Client: What surface of the target does this antibody cover?

Consultant: A patch made mostly of loops on guanyl-specific ribonuclease C2 from Aspergillus clavatus. One loop carries two arginines, and another is rich in glycine.

Client: Here is the target: DCDYTCGSHCYSASAVSDAQSAGYQLYSAGQSVGRSRYPHQYRNYEGFNFPVSGNYYEWPILSSGSTYNGGSPGADRVVFNDNDELAGLITHTGASGNGFVACSGW

And the starting Fv: VH: EVQLVQSGAEVKKPGESLKISCKGSGYNFTFNSIGWVRQMPGKGLEWMGIIYLLDSEIRYSPSFQGQVTISADKSITTAYLQWSSLKASDTAMYYCARFSFNPDDDPMHWGQGTLVTVSS VL: DIVMTQTPLSSPVTLGQPASISCRSSQSLVDFDGIQLLYWLQQRPGQPPRLLIYEASKRASGVPDRFSGSGAGTDFTLKISRVEAEDVGVYYCMQDLEDKYTFGGGTKVEIK

Backbone model:
């Protein structure tokens, strides 16, 4: 079973935790990777009701199960705050333009 | 300053092995990727594959999958392209290219090339 | 695979006159972050490739302003407003969408 679903992509809680940890590690070191400089601030213009507060940051989560390494980020993002709390998962899949819709499971 | 310095020209016989190198400097090697590009005499550019240096993930062009091995040694900031058994058709110029996400740098830098000549 | 088609194959140009090179991709080169993943490279005779333009229209460091890139989606153009002798060489478009790298076939610019 999927703990989270983004479009057709299924993620386990451990996959999300691993992705969040990798993103937060770079965030806390003041580092980024990839042409869009992940992790970077997510401003929540879409207005998602995240269960945690704070500044939010987005980091790619890959359906392959690999940790994002600076290549193609794919459509799916884990969102965490400045205290390393999971806010949610969002995806470009099913959104218009460069926008996001919420993944299920959070 | 970003620099990519490739190993020197090679003259080899069919069936011999070869490993050529691309040493990077002037940037954080780990947060980049290194691609390899073939240019056969008088021909255009062809992607061979790429290595992402953060996790050493390698992606090969379908035409080169199984034909070459790409690797890296992060401790000496060097990427490699390797053949186990060269063919005369491997005669070409081989370039490495660095891809960067840093907006203070151009997103792509090229090595000077390594000429590989394979003949009996 | 994304196919990159360049035209013309050869562009003989009088010094000081403009040159225009077209690159067409078989699918949109816009990534999920909205970035146009189209590059233009110059390869002078006997030299390695050199980046001229990235993200379809951004000039790389040290590239003269006579070089400009335009286009979006699937249709892209490199223009040289006034061709100089040093501009002789082969020009390639390139894309790296979804970590799948392809080059166009190249366009040779030469002085006639």
């Amino acid at each position: 079973d999927c703990d989270y679903t983004c479009g057709s992509h299924c993620y386990s809680a451990s996959a999300v935790s691993d992705a969040q940890s990798a993103g937060y590690q770079l965030y806390s070191a003041g580092q980024s990777v990839g042409r869009s400089r992940y992790p970077h601030q997510y401003r929540n213009y879409e207005g998602f009701n995240f269960p945690v507060s704070g500044n939010y940051y987005e980091w790619p989560i890959l359906s392959s199960g690999s940790t994002y390494n600076g290549g193609s980020p794919g459509a799916d993002r884990v969102v965490f705050n400045d205290n390393d709390e999971l806010a949610g998962l969002i995806t470009h899949t099913g959104a218009s333009g460069n926008g996001f819709v919420a993944c299920s499971g959070w | 300053e970003v620099q990519l310095v490739q190993s020197g020209a090679e003259v080899k016989k069919p069936g011999e092995s070869l490993k050529i190198s691309c040493k990077g400097s002037g940037y954080n090697f780990t947060f980049n990727s290194i691609g390899w590009v073939r240019q056969m005499p008088g021909k255009g550019l062809e992607w061979m594959g790429i290595i992402y240096l953060l996790d050493s993930e390698i992606r090969y062009s379908p035409s080169f999958q199984g034909q070459v091995t790409i690797s890296a040694d992060k401790s000496i900031t060097t990427a490699y392209l390797q053949w186990s058994s060269l063919k005369a058709s491997d005669t070409a110029m081989y370039y490495c290219a660095r891809f960067s996400f840093n907006p203070d740098d151009d997103p792509m830098h090229w090595g000077q090339g390594t000429l590989v000549t394979v003949s009996s | 695979d994304i196919v990159m088609t360049q035209t013309p194959l050869s562009s003989p140009v009088t010094l000081g006159q403009p040159a225009s090179i077209s690159c067409r991709s078989s699918q949109s080169l816009v990534d999920f972050d909205g970035i146009q993943l189209l590059y233009w490279l110059q390869q002078r005779p006997g030299q390695p490739p050199r980046l001229l333009i990235y993200e379809a229209s951004k000039r790389a460091s040290g590239v003269p302003d006579r070089f400009s890139g335009s286009g979006a989606g699937t249709d892209f153009t490199l223009k040289i407003s006034r061709v100089e002798a040093e501009d002789v060489g082969v020009y390639y478009c390139m894309q790296d969408l979804e970590d799948k790298y392809t080059f166009g076939g190249g366009t040779k610019v030469e002085i006639k």

Consultant: HC and LC mark the antibody's heavy and light chains; unprefixed residues are the target's, and each chain is numbered sequentially. Every structure and binding effect here is a prediction rather than a measurement.

Client: Does HC L54N + LC D33L + LC I35L improve binding over the parent sequence, meaning the best so far?

Consultant: No, predicted binding declines sharply. LC Asp33 hydrogen-bonds to Ser36 and Tyr38 and pairs with Arg77, none of which leucine's side chain can do. HC Leu54 rests against Asn69, and LC Ile35 against Arg35. The mutant cannot be placed reliably, and no single swap can be blamed.

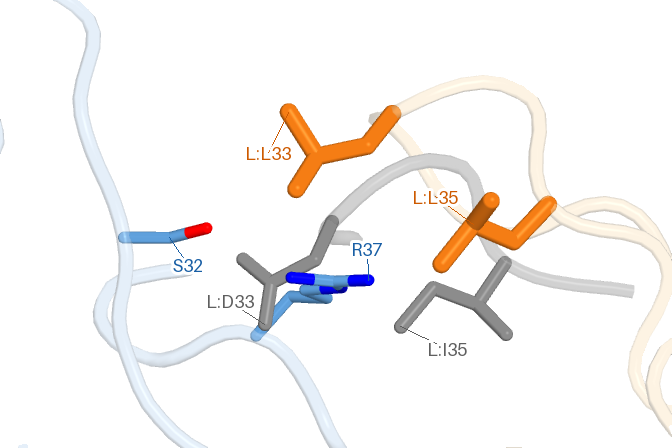
LC D33L + LC I35L with target Ser32 and Arg37; old side chains are gray, new ones orange and target residues blue. Each close-up shows one of several predicted models, with close polar atoms joined by dashes; a bond that most other predictions lack is treated as absent in the text.

Client: Should I worry about HC F31N + LC D33S + LC D96Y?

Consultant: No, it seems to leave predicted binding alone. LC Ser33 keeps the bonds to Ser36 and Tyr38, though salt bridges to Arg77 and Arg35 go. HC Asn31 trades Leu26 and Gln31 contacts for a bond to Gly34's backbone. New HC backbone bonds to Arg35 may help compensate.

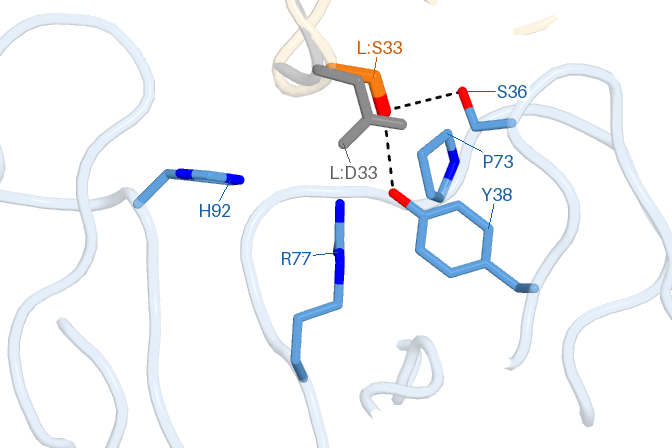
LC D33S with target Ser36, Tyr38 and Arg77.

Client: True or false: HC P103D + LC D96Y changes binding very little.

Consultant: False; modelled binding improves, and this becomes the parent sequence. HC Asp103 lies against Arg37 as proline did, adding a salt bridge. LC Tyr96 gives up the bridge to Arg35, but LC Asp31 takes it over. Pairing both arginines plausibly helps, although neither swap is isolated.

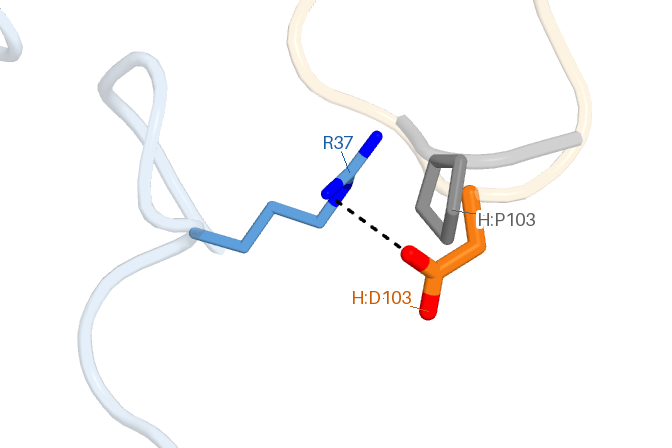
HC P103D with target Arg37.

Client: Would HC D55N + HC F101W + LC E98D be worth keeping?

Consultant: Not especially; computed binding barely changes. HC Asn55 still holds Asn69 and, being a hydrogen-bond donor, adds Thr67's backbone. HC Trp101 covers Gly34 and Arg35 like the phenylalanine, and either acid at LC 98 only grazes Ser72. LC Asp33 loses a backbone bond to Asn98.

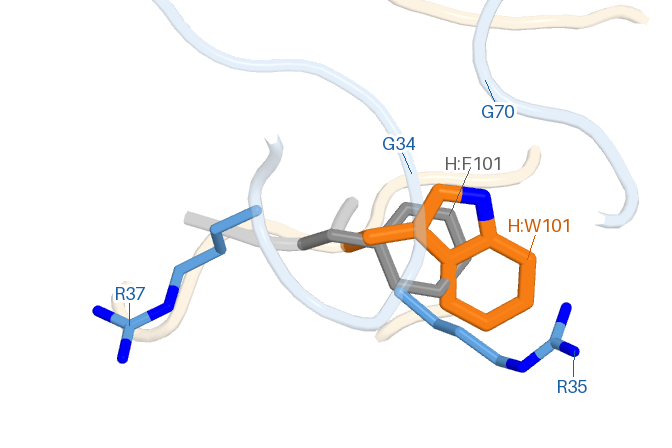
HC F101W with target Gly34, Arg35 and Arg37.

Client: Does HC F31T + HC L54Y + HC D103Y improve on the parent sequence?

Consultant: No, expected binding falls steeply. HC Thr31 lets go of Gln31 and Val33, and HC Tyr103 cannot pair with Arg37's charge. HC Asp104 picks up that arginine and HC Tyr54 reaches Leu26, but LC Asp31's bridge to Arg35 breaks. The losses apparently outweigh the gains.

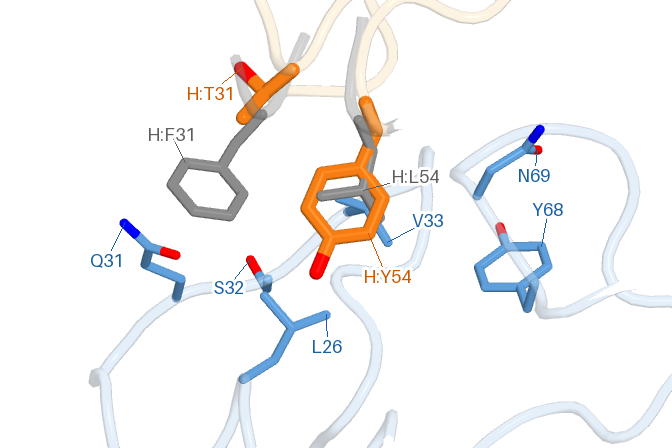
HC L54Y + HC F31T with target Leu26, Gln31, Val33 and Asn69.

Client: Is HC F31L + HC F101W + LC L37V any cause for worry?

Consultant: No, it is predicted to enhance binding, and becomes the parent sequence. HC Leu31 keeps a nonpolar surface against Gln31 and Val33, and LC Val37 still meets Arg35. HC Trp101 adds a backbone hydrogen bond to Arg37, but that swap also appears in an earlier neutral mutant, so the credit stays with the combination.

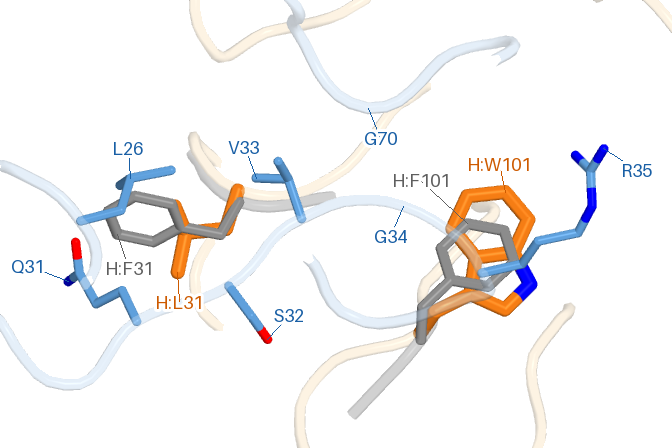
HC F101W + HC F31L with target Gln31, Val33, Gly34 and Arg35.

Client: True or false: HC Y52W + HC D55N + HC M108L makes little difference.

Consultant: False; modelled binding deteriorates badly. HC Tyr52 lies along Asn69, Gly70 and Gly71, whereas tryptophan leaves the glycines for Trp59, Thr67 and Tyr68. The antibody shifts, HC Asn55 leaves Asn69, and HC Leu31 and HC Leu54 lose Val33. HC 108 has no lasting contact either way, so I suspect the larger ring.

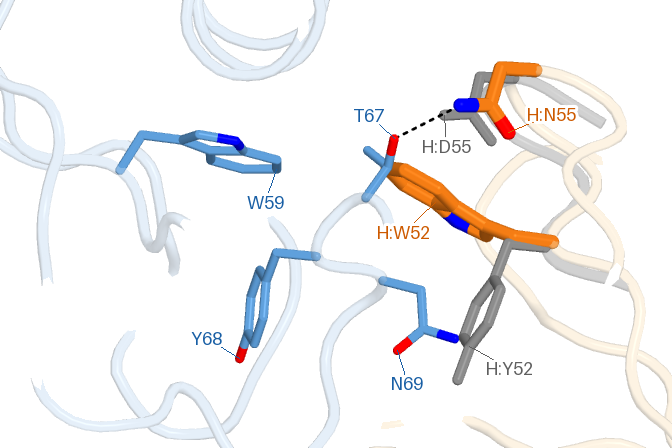
HC Y52W + HC D55N with target Trp59, Thr67, Tyr68 and Asn69.

Client: If HC D55N + LC E98D were adopted, would it be worth keeping?

Consultant: Not especially; predicted binding hardly moves. HC Asn55 retains Asn69 and adds the Thr67 bond, while LC 98 stays at the fringe by Ser72. An extra hydrogen bond need not pay, perhaps because it replaces one to water.

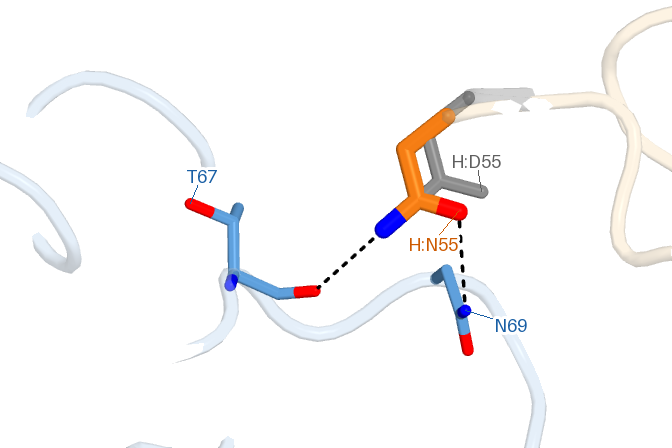
HC D55N with target Thr67 and Asn69.

Client: Does HC D55N + HC F99Q + LC F32L improve binding?

Consultant: No, computed binding is on a par. LC Leu32 loses Gly74 but keeps Ala75 and His92, including its backbone bond, suggesting the ring is dispensable. HC 99 stays clear of the target, and HC Asn55 again adds Thr67.

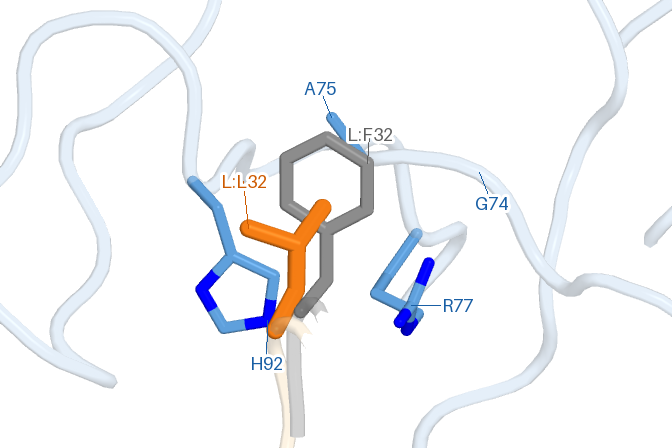
LC F32L with target Gly74, Ala75 and His92.

Client: Should HC D55N + HC N102S + LC Y96E worry me?

Consultant: No, predicted binding seems undisturbed. LC Glu96 forms a salt bridge with Arg35, which tyrosine only brushed; a second acid may add little where LC Asp31 already serves. HC Asn55 reaches Thr67, and HC 102 skims Arg37 before and after.

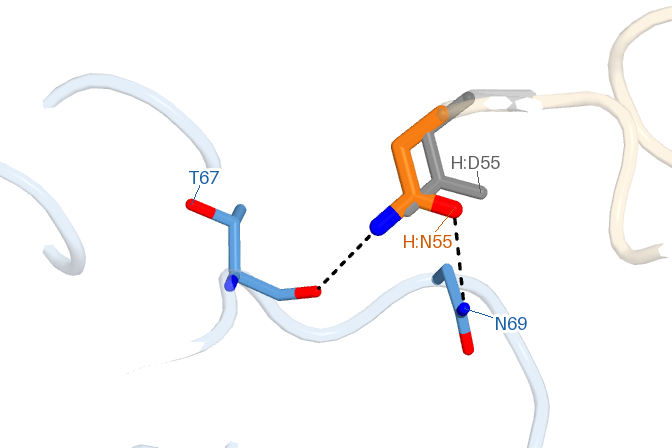
HC D55N with target Thr67 and Asn69.

Client: True or false: HC Y52L + LC F32V changes binding very little.

Consultant: True, as modelled. HC Leu52 keeps Asn69 and Gly71, losing Gly70. LC Val32 exchanges Ala75 for Pro73 and still touches His92, without the backbone bond. New hydrogen bonds elsewhere, to Arg35, Arg37 and Ser72, may offset the smaller side chains.

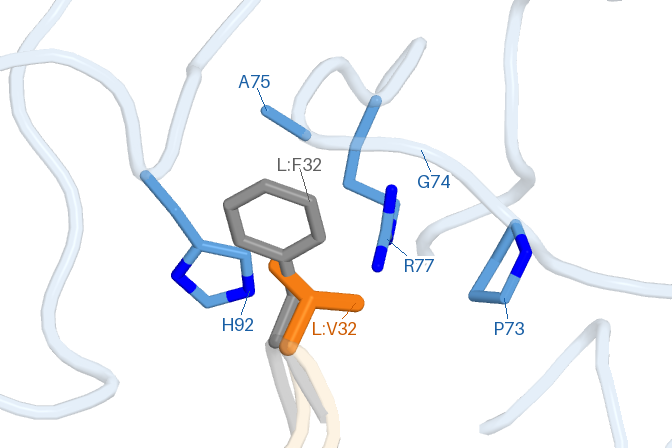
LC F32V with target Pro73, Gly74 and His92.

Client: Would HC D55N + HC N102S + LC E98D be worth adopting?

Consultant: Not especially; expected binding is about the same. HC Ser102 and LC Asp98 give up only glancing contacts. HC Asn55 gains its Thr67 bond, while HC Trp101 loses the one to Arg37.

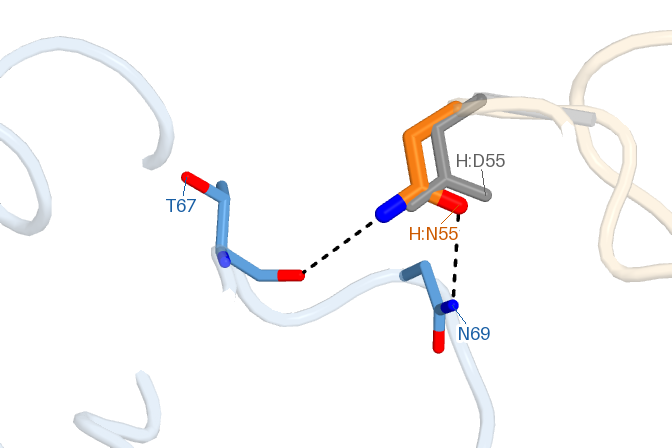
HC D55N with target Thr67 and Asn69.

Client: Does HC Y52N + HC W101S + LC F32N bind better than the parent sequence?

Consultant: No, predicted binding is far weaker, with no trustworthy placement on the target. The three rings cover Asn69 to Gly71, Gly34 and Arg35, and Gly74, Ala75 and His92, respectively. Small polar replacements probably remove too much packing at once.

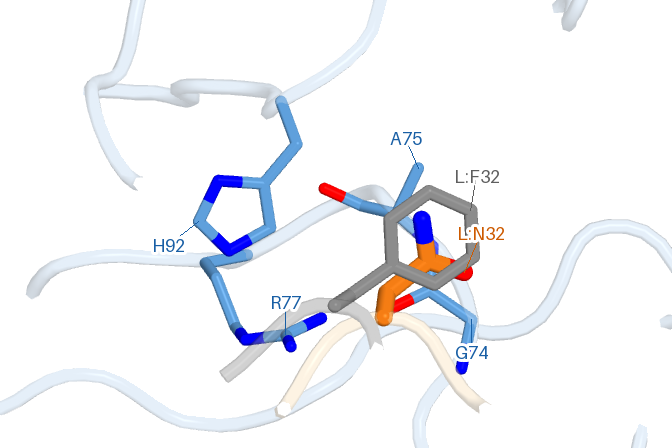
LC F32N with target Gly74, Ala75 and His92.

Client: Should I worry about HC N32S + HC D55N + LC E98D?

Consultant: No, it is predicted to strengthen binding, and becomes the parent sequence. HC Asn55 adds Thr67, and LC Asp98 drifts off Ser72. That pair is neutral by itself, which points to HC N32S, at least in this company. Neither residue at HC 32 steadily touches the target, so the contacts don't explain the gain.

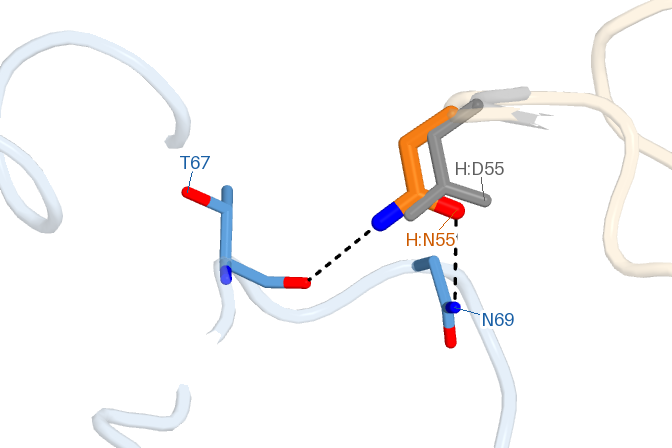
HC D55N with target Thr67 and Asn69.

Client: Which mutant ranks highest overall?

Consultant: That one, with predicted binding far better than the start's. It carries HC F31L + N32S + D55N + F101W + P103D and LC L37V + D96Y + E98D.

Its sequence is: VH: EVQLVQSGAEVKKPGESLKISCKGSGYNFTLSSIGWVRQMPGKGLEWMGIIYLLNSEIRYSPSFQGQVTISADKSITTAYLQWSSLKASDTAMYYCARFSWNDDDDPMHWGQGTLVTVSS VL: DIVMTQTPLSSPVTLGQPASISCRSSQSLVDFDGIQVLYWLQQRPGQPPRLLIYEASKRASGVPDRFSGSGAGTDFTLKISRVEAEDVGVYYCMQYLDDKYTFGGGTKVEIK

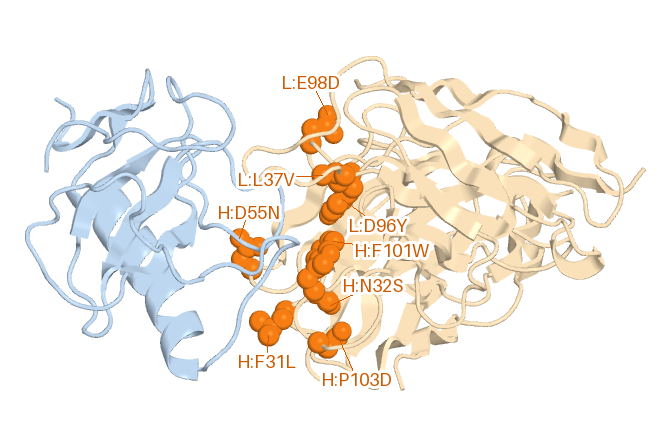
The final complex, with the target pale blue, the binder pale orange and side chains that differ from the start as orange spheres.

Client: What does this target want from a binder?

Consultant: The predictions favor nonpolar or aromatic cover on its loops: HC Leu31 and HC Leu54 on Val33, HC Tyr52 along Asn69 to Gly71, HC Trp101 over Gly34 and Arg35, and LC Phe32 against His92. Smaller hydrophobic residues appear tolerable at HC 52 and LC 32.

They also favor polar partners: aspartate or serine at LC 33 for Ser36 and Tyr38, HC Asn55 and HC Glu57 for Asn69, LC Asp99 for Ser72, and an acid such as LC Asp31 for Arg35. HC Ser32 and HC Asp103 accompany gains, though the latter's bridge to Arg37 is not among the final model's contacts.

They disfavor combinations that put leucine at LC 33, enlarge HC 52 to tryptophan, drop both the HC 31 packing and the HC 103 acid, or turn the three aromatic contacts into small polar residues. Each warning comes from several swaps together, so individual blame remains an inference.